# Minibinder substitutions against a bacterial Trm112 family protein

The target is a Trm112 family protein from Bacteria.

Target sequence: MPIKDELLKILCCPVSKETVRMMTKKELEQVNSHITDSSCILIEFRSVGGEIIDQKLEEGLITIDEKIIYQVRNNIPHMIPEQGIYVPIDFQFTQLEAT

Starting binder sequence: SSIALQLINSLRNIKRAMNATSSDFDEMIRILEKAREKEEKARAAMLDFALELKPLLRELREAYGRDPAAERRTMDKIYAAMRRAAREIRRILN

Backbone model:
């Protein structure tokens, strides 16, 4: 059961109160490529609670300012503050037109 | 994935995120671009810099938007790390 648009309108980041949106497939692939890349030395996805993220994300919600990701598994958003995933300062999503 | 390219990309993104105008970023990026051409001699120094930088980026992320004094202290540490690594890599490439 996919997350309904009406629910997305009222969800916010429990840490910052920022509005969240679904990550695009391209955004998710970019994050997952770093998580699974053993040659990646610098880029690190780490939860607010301090856990290193070492498993691919199934789906994600991201704050509009692109600072925090929340996992969505089996269409259930895991909106617990300590489970938020920091987008690293040195990470930038690639824009679609940059192909 | 080249260590030099990873460092170059990270430094560009940090510079953008912090709206930094310091020439230290530009100077370090230029040195890293040269280091990509000098294969294995520069690799150890680049790895040492990456390992020093990683905990500083975590510290910066935690302070960002919340603690301006901590942001400044962490950025000062990053500038110092860049200057030290630049000197070492210049020495290797000379």
């Amino acid at each position: 059961m996919p997350i309904k648009d009406e629910l997305l309108k009222i969800l916010c980041c429990p840490v910052s109160k920022e509005t969240v949106r679904m990550m695009t497939k391209k955004e998710l692939e970019q994050v997952n490529s770093h998580i699974t890349d053993s040659s990646c030395i610098l880029i690190e996805f780490r939860s607010v609670g301090g856990e290193i993220i070492d498993q691919k994300l199934e789906e994600g919600l991201i704050t509009i300012d692109e600072k925090i990701i929340y996992q969505v598994r089996n269409n259930i958003p895991h909106m617990i503050p300590e489970q938020g995933i920091y987008v690293p300062i040195d990470f930038q999503f690639t824009q679609l037109e940059a192909t | 994935s080249s260590i030099a390219l990873q460092l170059i990309n990270s430094l560009r993104n940090i510079k953008r995120a912090m709206n930094a105008t310091s020439s230290d970023f530009d100077e370090m990026i230029r040195i890293l671009e040269k280091a990509r051409e000098k294969e294995e001699k520069a690799r150890a120094a680049m790895l040492d810099f990456a390992l020093e930088l990683k905990p500083l980026l975590r510290e910066l992320r935690e302070a960002y938007g919340r603690d301006p004094a901590a942001e400044r202290r962490t950025m000062d540490k990053i500038y110092a790390a860049m200057r030290r690594a630049a000197r070492e890599i210049r020495r290797i490439l000379n």

All structures here are computed, and each effect on binding is a prediction drawn from the modelled interface rather than a measurement.

## Asn13 to Gln, Leu53 to Ala and Arg66 to Trp

What do these substitutions in helix 1, helix 3 and a loop do together?

Prediction: A large loss, with no reliable placement of the binder. In the parent sequence, Asn13 hydrogen-bonds to the backbone of target Asp90, Leu53 rests on target Leu42, and Arg66 only grazes the target. A longer amide and a smaller hydrophobic side chain could each weaken a contact, but their effects cannot be separated.

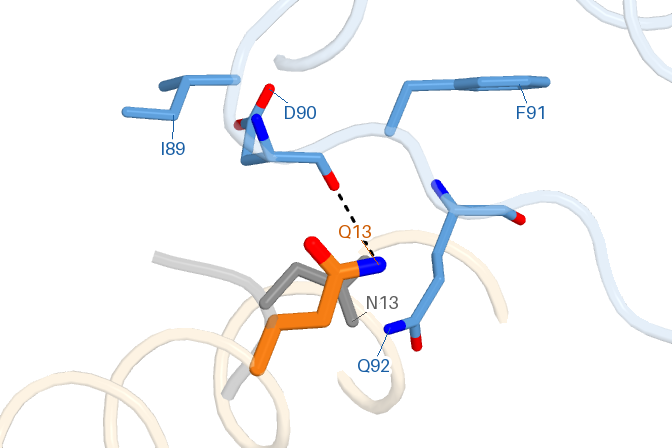
Asn13 to Gln near target Ile89, Asp90 and Gln92, with the old side chain gray, the new one orange and target residues blue. Here and below, any dashes link polar atoms that lie close in one sampled model; the discussion ignores those that don't recur across predictions.

## Ala44 to Pro

How does the binder respond to a proline in helix 3?

Prediction: A gain, and this variant becomes the parent sequence. Neither alanine nor proline makes steady contact with the target, and binder Arg61 loses its hydrogen bond to the backbone of target Lys67. The contacts do not explain the improvement.

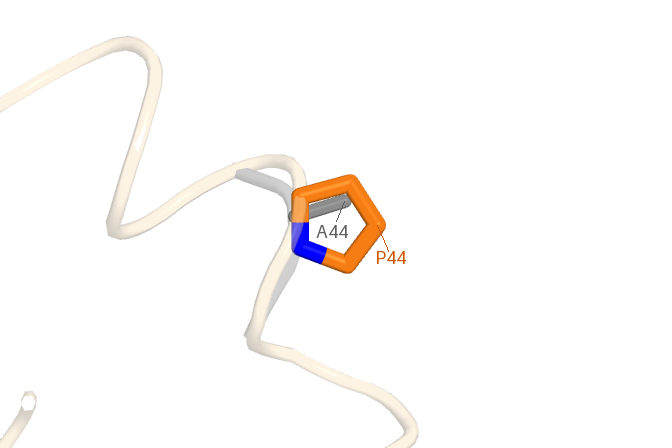
Ala44 to Pro, with no target residue close enough to draw.

## Ala70 to Gly

What follows from removing a methyl group in helix 4?

Prediction: Essentially no change. Binder position 70 has no steady target contact with either residue, and the parent sequence keeps alanine.

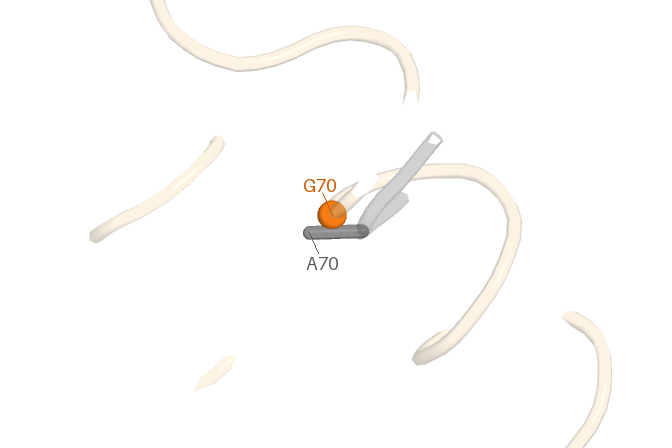
Ala70 to Gly, with no target residue within drawing range.

## Ala17 to Ile, Leu53 to Glu, Arg58 to Tyr and Arg61 to Met

How does one substitution in helix 1 combine with three in helix 3?

Prediction: The loss is large, and the complex has no dependable pose. Binder Ala17 only brushes target Ile89, but the other substitutions alter firmer contacts. Glu53 puts a charge where leucine meets target Leu42, Tyr58 cannot keep arginine's salt bridge to target Glu44, and Met61 replaces a side chain that hydrogen-bonds to the backbone of target Val87. Any of these may contribute.

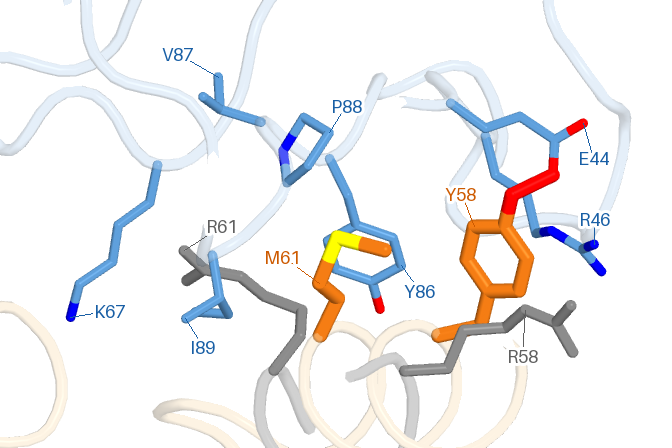
Arg61 to Met and Arg58 to Tyr, with target Glu44, Arg46, Tyr86 and Ile89 among the residues shown.

## Ile14 to Arg

What happens when this hydrophobic helix 1 position becomes positively charged?

Prediction: A large loss. Binder Ile14 lies against target Ile89 and Asp90, whereas arginine leaves Ile89 and forms a salt bridge with Asp90. Binder Ser10 loses its hydrogen bond and packing with Asp90, and Lys54 stops packing against target Glu44. New hydrogen bonds from binder Ser1 and Arg61 apparently cannot compensate. The site seems to suit a hydrophobic residue beside a small polar Ser10 better than a charge pair.

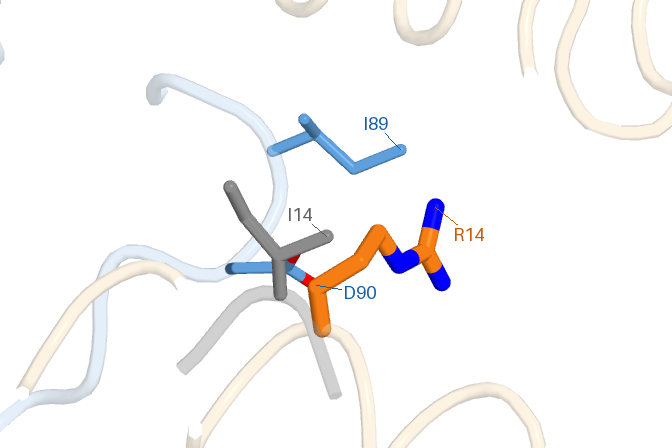
Ile14 to Arg beside target Ile89 and Asp90.

## Ser1 to Thr, Asn13 to Phe, Met18 to Ile and Arg61 to Tyr

What comes of a variant that includes aromatic rings in helices 1 and 3?

Prediction: Another large loss, without a credible pose. Binder Ser1 and Met18 make only glancing contacts in the parent sequence. Phe13 cannot supply asparagine's hydrogen bond to the backbone of target Asp90, and Tyr61 brings a rigid ring to the site by target Tyr86 and Ile89. Both are plausible causes, though neither is isolated here.

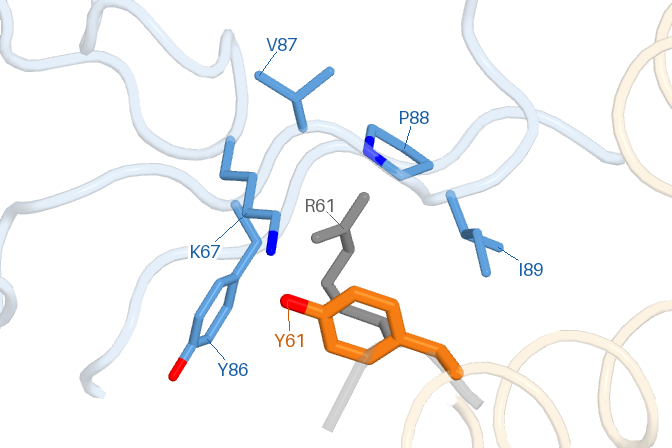
Arg61 to Tyr near target Lys67 and Tyr86 through Ile89.

## Asn13 to Asp

How does an acid compare with the amide at this helix 1 position?

Prediction: A loss. Aspartate touches target Asp90 and Gln92 but lacks the hydrogen bond to the Asp90 backbone, and binder Leu53 comes away from target Leu42. With the shape nearly unchanged, the likely causes are the missing hydrogen-bond donor and a negative charge next to Asp90.

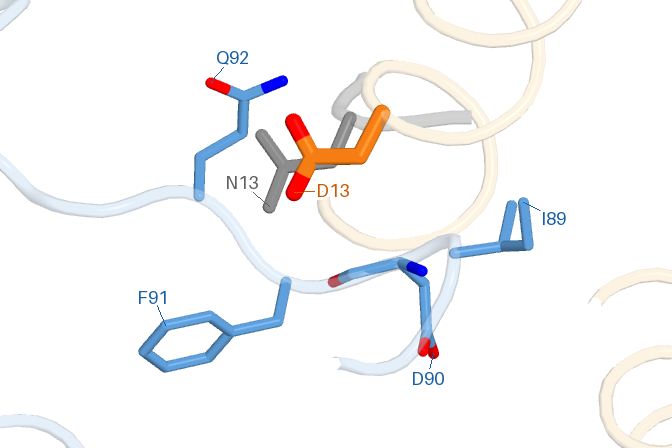
Asn13 to Asp beside target Ile89 through Gln92.

## Glu37 to Arg, Pro55 to Ser and Ala70 to Gly

What is the effect of substitutions spread over helices 2, 3 and 4?

Prediction: A gain, so all three enter the parent sequence. None of these positions steadily touches the target before or after, and binder Tyr64 loses its packing against target Lys67. Gly70 was neutral alone. Removing a proline may help helix 3 keep its shape, but the contacts offer no explanation.

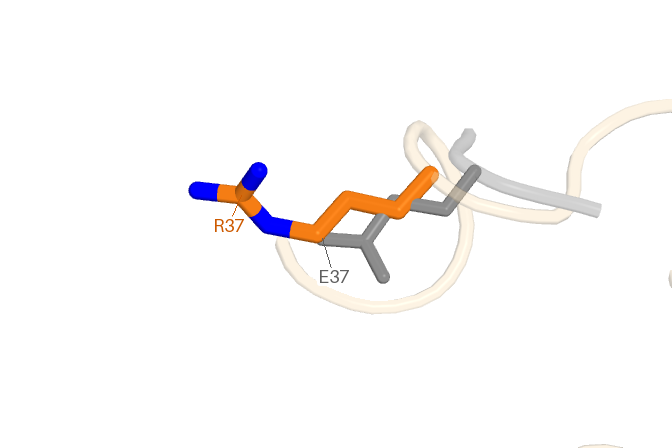
Glu37 to Arg, with no target residue near enough to show.

## Gln6 to Leu, Arg16 to Met, Leu47 to Met and Leu57 to Glu

How does the binder fare with these substitutions in helices 1 and 3?

Prediction: It suffers a large loss and finds no trustworthy pose. Leu6 cannot make glutamine's hydrogen bonds to the backbone of target Ser39 and Ile41. Glu57 puts an acid where leucine rests against target Asp90, which may cause repulsion. Binder Arg16 and Leu47 are only marginally in contact, making them less obvious suspects.

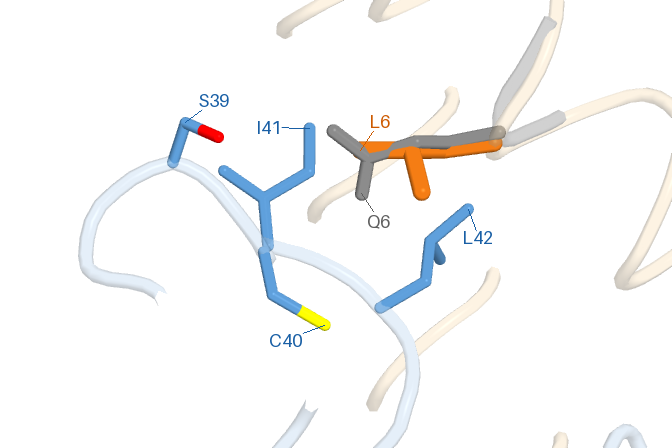
Gln6 to Leu near target Ser39 through Leu42, with the variant laid onto the earlier design's pose.

## Arg61 to Tyr

What does this helix 3 substitution do by itself?

Prediction: A large loss. Like arginine, tyrosine packs against target Tyr86 and Ile89, but it makes no hydrogen bond to the Val87 backbone. Binder Ser1 and Arg16 pick up hydrogen bonds to target Ser39 and Gln92 without rescuing the variant. The ring may fit poorly, although the contacts alone do not establish that.

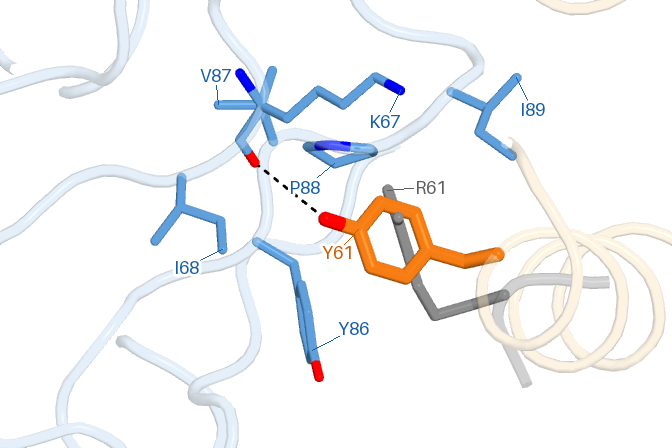
Arg61 to Tyr with target Lys67, Ile68 and Tyr86 through Ile89.

## Ile3 to Leu, Arg16 to Ala, Met18 to Phe and Leu53 to Val

What results from reshaping side chains in helices 1 and 3?

Prediction: The combination gives a loss. Binder Ile3 packs against target Ile41, while Leu3 only skims Ile41 and Leu42. Ala16 gives up a faint contact with target Gln92, Phe18 remains at the fringe of target Ile89, and Val53 still meets Leu42. Binder Tyr64 also leaves Ile89, so looser hydrophobic packing is a possible cause.

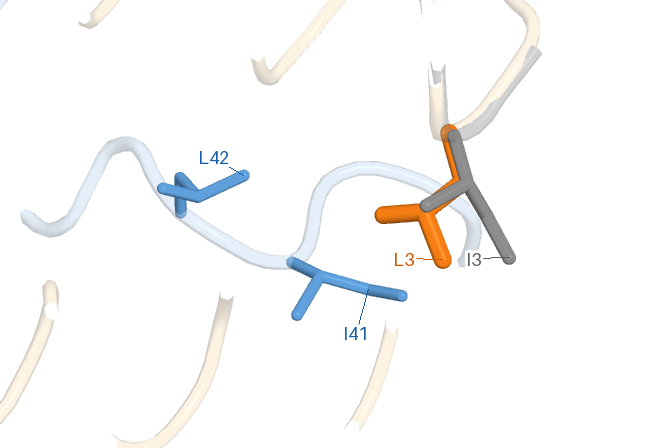
Ile3 to Leu beside target Ile41 and Leu42.

## Ile3 to Val

How does a shorter branched side chain behave near the start of helix 1?

Prediction: No appreciable change, so the parent sequence retains Ile3. Valine preserves the packing against target Ile41, suggesting that either beta-branched residue serves. Binder Arg16 gains a hydrogen bond to target Gln92, while Lys54 loses its bond to the Ile41 backbone.

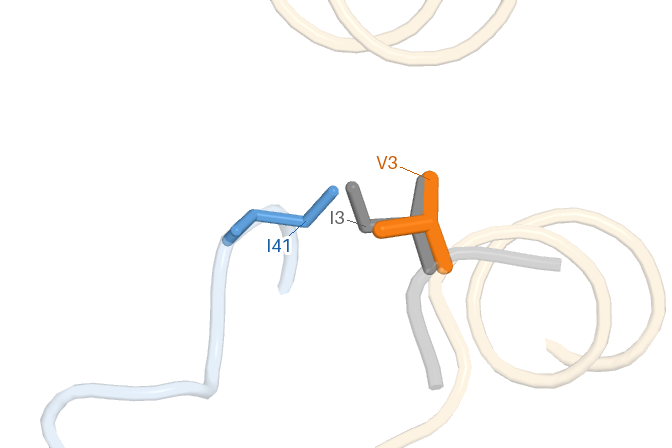
Ile3 to Val next to target Ile41.

## Leu60 to Met, Arg61 to Tyr and Arg66 to Phe

What does Tyr61 do alongside substitutions in helix 3 and the following loop?

Prediction: A loss, though milder than with Tyr61 alone. Binder Met60 keeps leucine's contact with target Ile89, and Phe66 drops a faint one with Tyr86. Tyr61 lies against target Tyr86, Pro88 and Ile89 without the Val87 hydrogen bond. Binder Tyr64 regains target Lys67, but Leu53 leaves target Leu42. Why the loss is smaller is unclear.

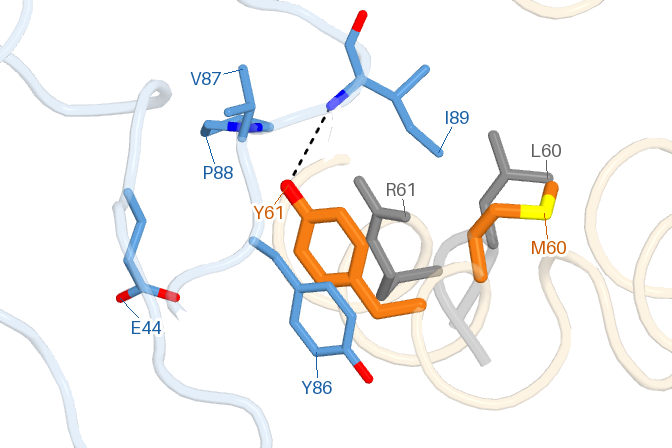
Arg61 to Tyr and Leu60 to Met with target Glu44 and Tyr86 through Ile89.

## Arg61 to Ile

How does a branched hydrophobic residue compare with arginine here?

Prediction: About even, and the parent sequence stays as it is. Isoleucine keeps the packing against target Tyr86 and Ile89 while giving up the hydrogen bond to Val87. That bond therefore looks dispensable, and tyrosine's poor showing more likely reflects its size or shape.

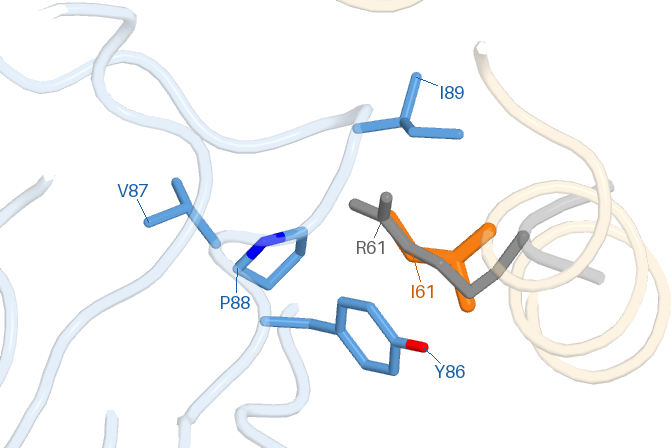
Arg61 to Ile beside target Tyr86 through Ile89.

## Gln6 to Asn, Lys54 to Arg, Arg58 to Phe and Leu60 to Pro

What happens when a shorter amide in helix 1 accompanies these helix 3 substitutions?

Prediction: A large loss follows. Binder Asn6 no longer bonds to the backbone of target Ser39 and Ile41. Arg54 keeps the Ile41 hydrogen bond, and Phe58 packs against target Glu44 and Arg46, but both positions lose their salt bridges to Glu44. Pro60 leaves target Ile89 and may distort the helix. Binder Met18 gains packing on Ile89, while Ile3 and Leu53 lose theirs on Ile41 and Leu42. No single cause can be identified.

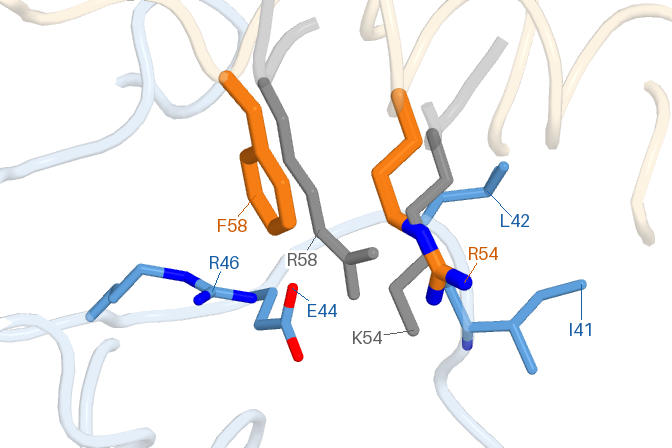
Lys54 to Arg and Arg58 to Phe with target Ile41, Leu42, Glu44 and Arg46.

## Ser10 to Lys

What does a positive charge do at this helix 1 position facing target Asp90?

Prediction: It brings a large loss and leaves the pose uncertain. Binder Ser10 sits against Asp90 and hydrogen-bonds to it. Lysine offers a complementary charge, but its long side chain probably cannot fit where the small hydroxyl does.

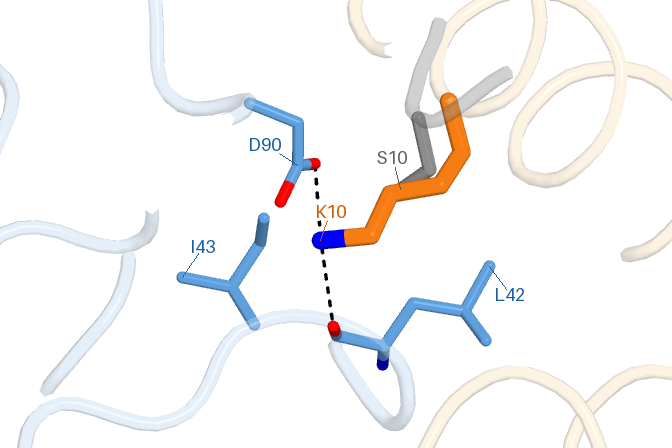
Ser10 to Lys near target Leu42, Ile43 and Asp90.

## Ser10 to Gln, Asn13 to His, Arg16 to Lys and Tyr64 to Asn

How do these polar exchanges in helix 1 and a loop work together?

Prediction: A large loss, again with no convincing pose. Gln10 and His13 enlarge the binder residues that hydrogen-bond to target Asp90, and Asn64 removes a ring that rests on target Ile89. Arg16 has only a slight contact to lose. Crowding around Asp90 would fit the Lys10 result, but remains an inference.

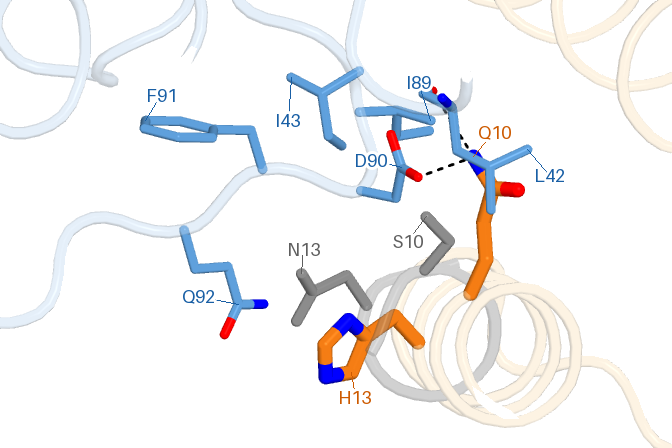
Asn13 to His and Ser10 to Gln with target Leu42, Ile43 and Ile89 through Gln92.

## Leu7 to Phe, Met28 to Leu, Arg61 to Val and Ile78 to Met

What is the effect of one substitution in each helix?

Prediction: A gain, and this variant becomes the parent sequence. Binder Phe7 takes over leucine's contact with target Leu42, and Val61 packs against target Tyr86 and Ile89 without arginine's hydrogen bond. Positions 28 and 78 have no steady target contact. Binder Ile14, Lys54 and Glu62 gain packing on Ile89, Leu42 and Tyr86 respectively, while Ala50 leaves Leu42 and Lys54 stops packing on target Glu44. A closer hydrophobic fit may be responsible, but the credit belongs to the set.

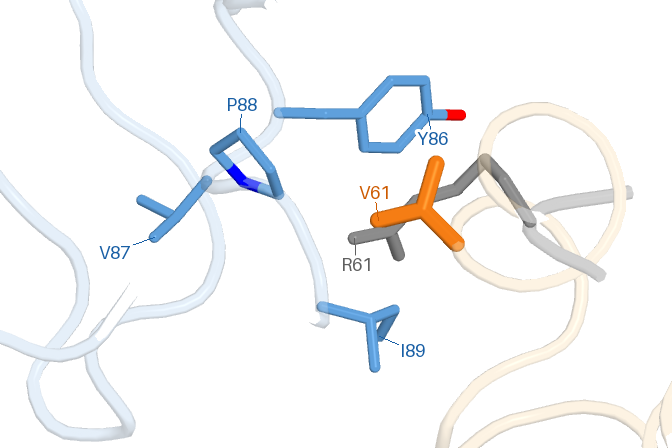
Arg61 to Val beside target Tyr86 through Ile89.

## Lys54 to Asn, Arg58 to Asn and Val61 to Trp

What comes of placing two amides and a tryptophan along helix 3?

Prediction: A large loss, with the binder in a different pose. In the parent sequence, these positions hydrogen-bond to target Ile41, pair with Glu44 and pack against Tyr86 and Ile89. Now binder Asn54 meets target Leu7, Leu11 and the Pro77 backbone, Asn58 meets target Ile76, and Trp61 meets target Met1. Lost polar contacts and a bulky ring may together disfavor the original site.

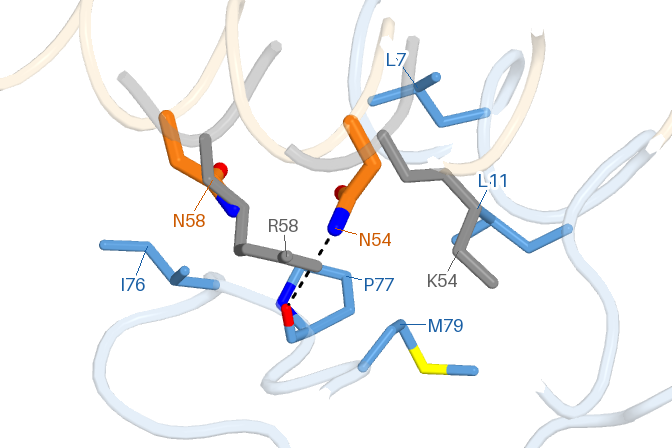
Lys54 to Asn and Arg58 to Asn near target Leu7, Leu11, Ile76, Pro77 and Met79, with the old binder laid onto the new pose.

## What the predictions favor

The best design carries Leu7 to Phe, Met28 to Leu, Glu37 to Arg, Ala44 to Pro, Pro55 to Ser, Arg61 to Val, Ala70 to Gly and Ile78 to Met. It shows a large predicted gain over the start, and its interface is modelled with confidence.

Final binder sequence: SSIALQFINSLRNIKRAMNATSSDFDELIRILEKARRKEEKARPAMLDFALELKSLLRELVEAYGRDPAGERRTMDKMYAAMRRAAREIRRILN

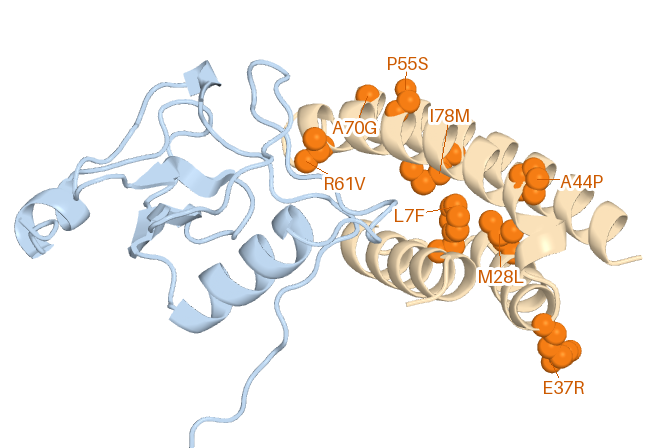
The final complex, with the target pale blue, the binder pale orange and side chains that differ from the start as orange spheres.

The predictions favor helices 1 and 3 lying against the target's loops, with hydrophobic side chains covering two patches. Binder Ile3 (or valine), Phe7 and Leu53 cover target Ile41 and Leu42. Binder Ile14, Leu57, Leu60, Val61 and the loop residue Tyr64 gather around target Ile89, with Val61 and Glu62 reaching Tyr86. Position 61 accommodates valine, isoleucine or flexible arginine, whereas every variant with an aromatic ring there is a predicted loss.

Among polar contacts, the predictions favor a small Ser10 and a neutral, hydrogen-bond-donating Asn13 at target Asp90. Binder Gln6 bonds to the backbone of target Ser39 and Ile41, Lys54 to that of Ile41, and Arg58 pairs with Glu44, though these three are only tested in combinations. The clearest things to avoid are a long positive side chain at binder position 10 or 14, an acid at 13 and tyrosine at 61.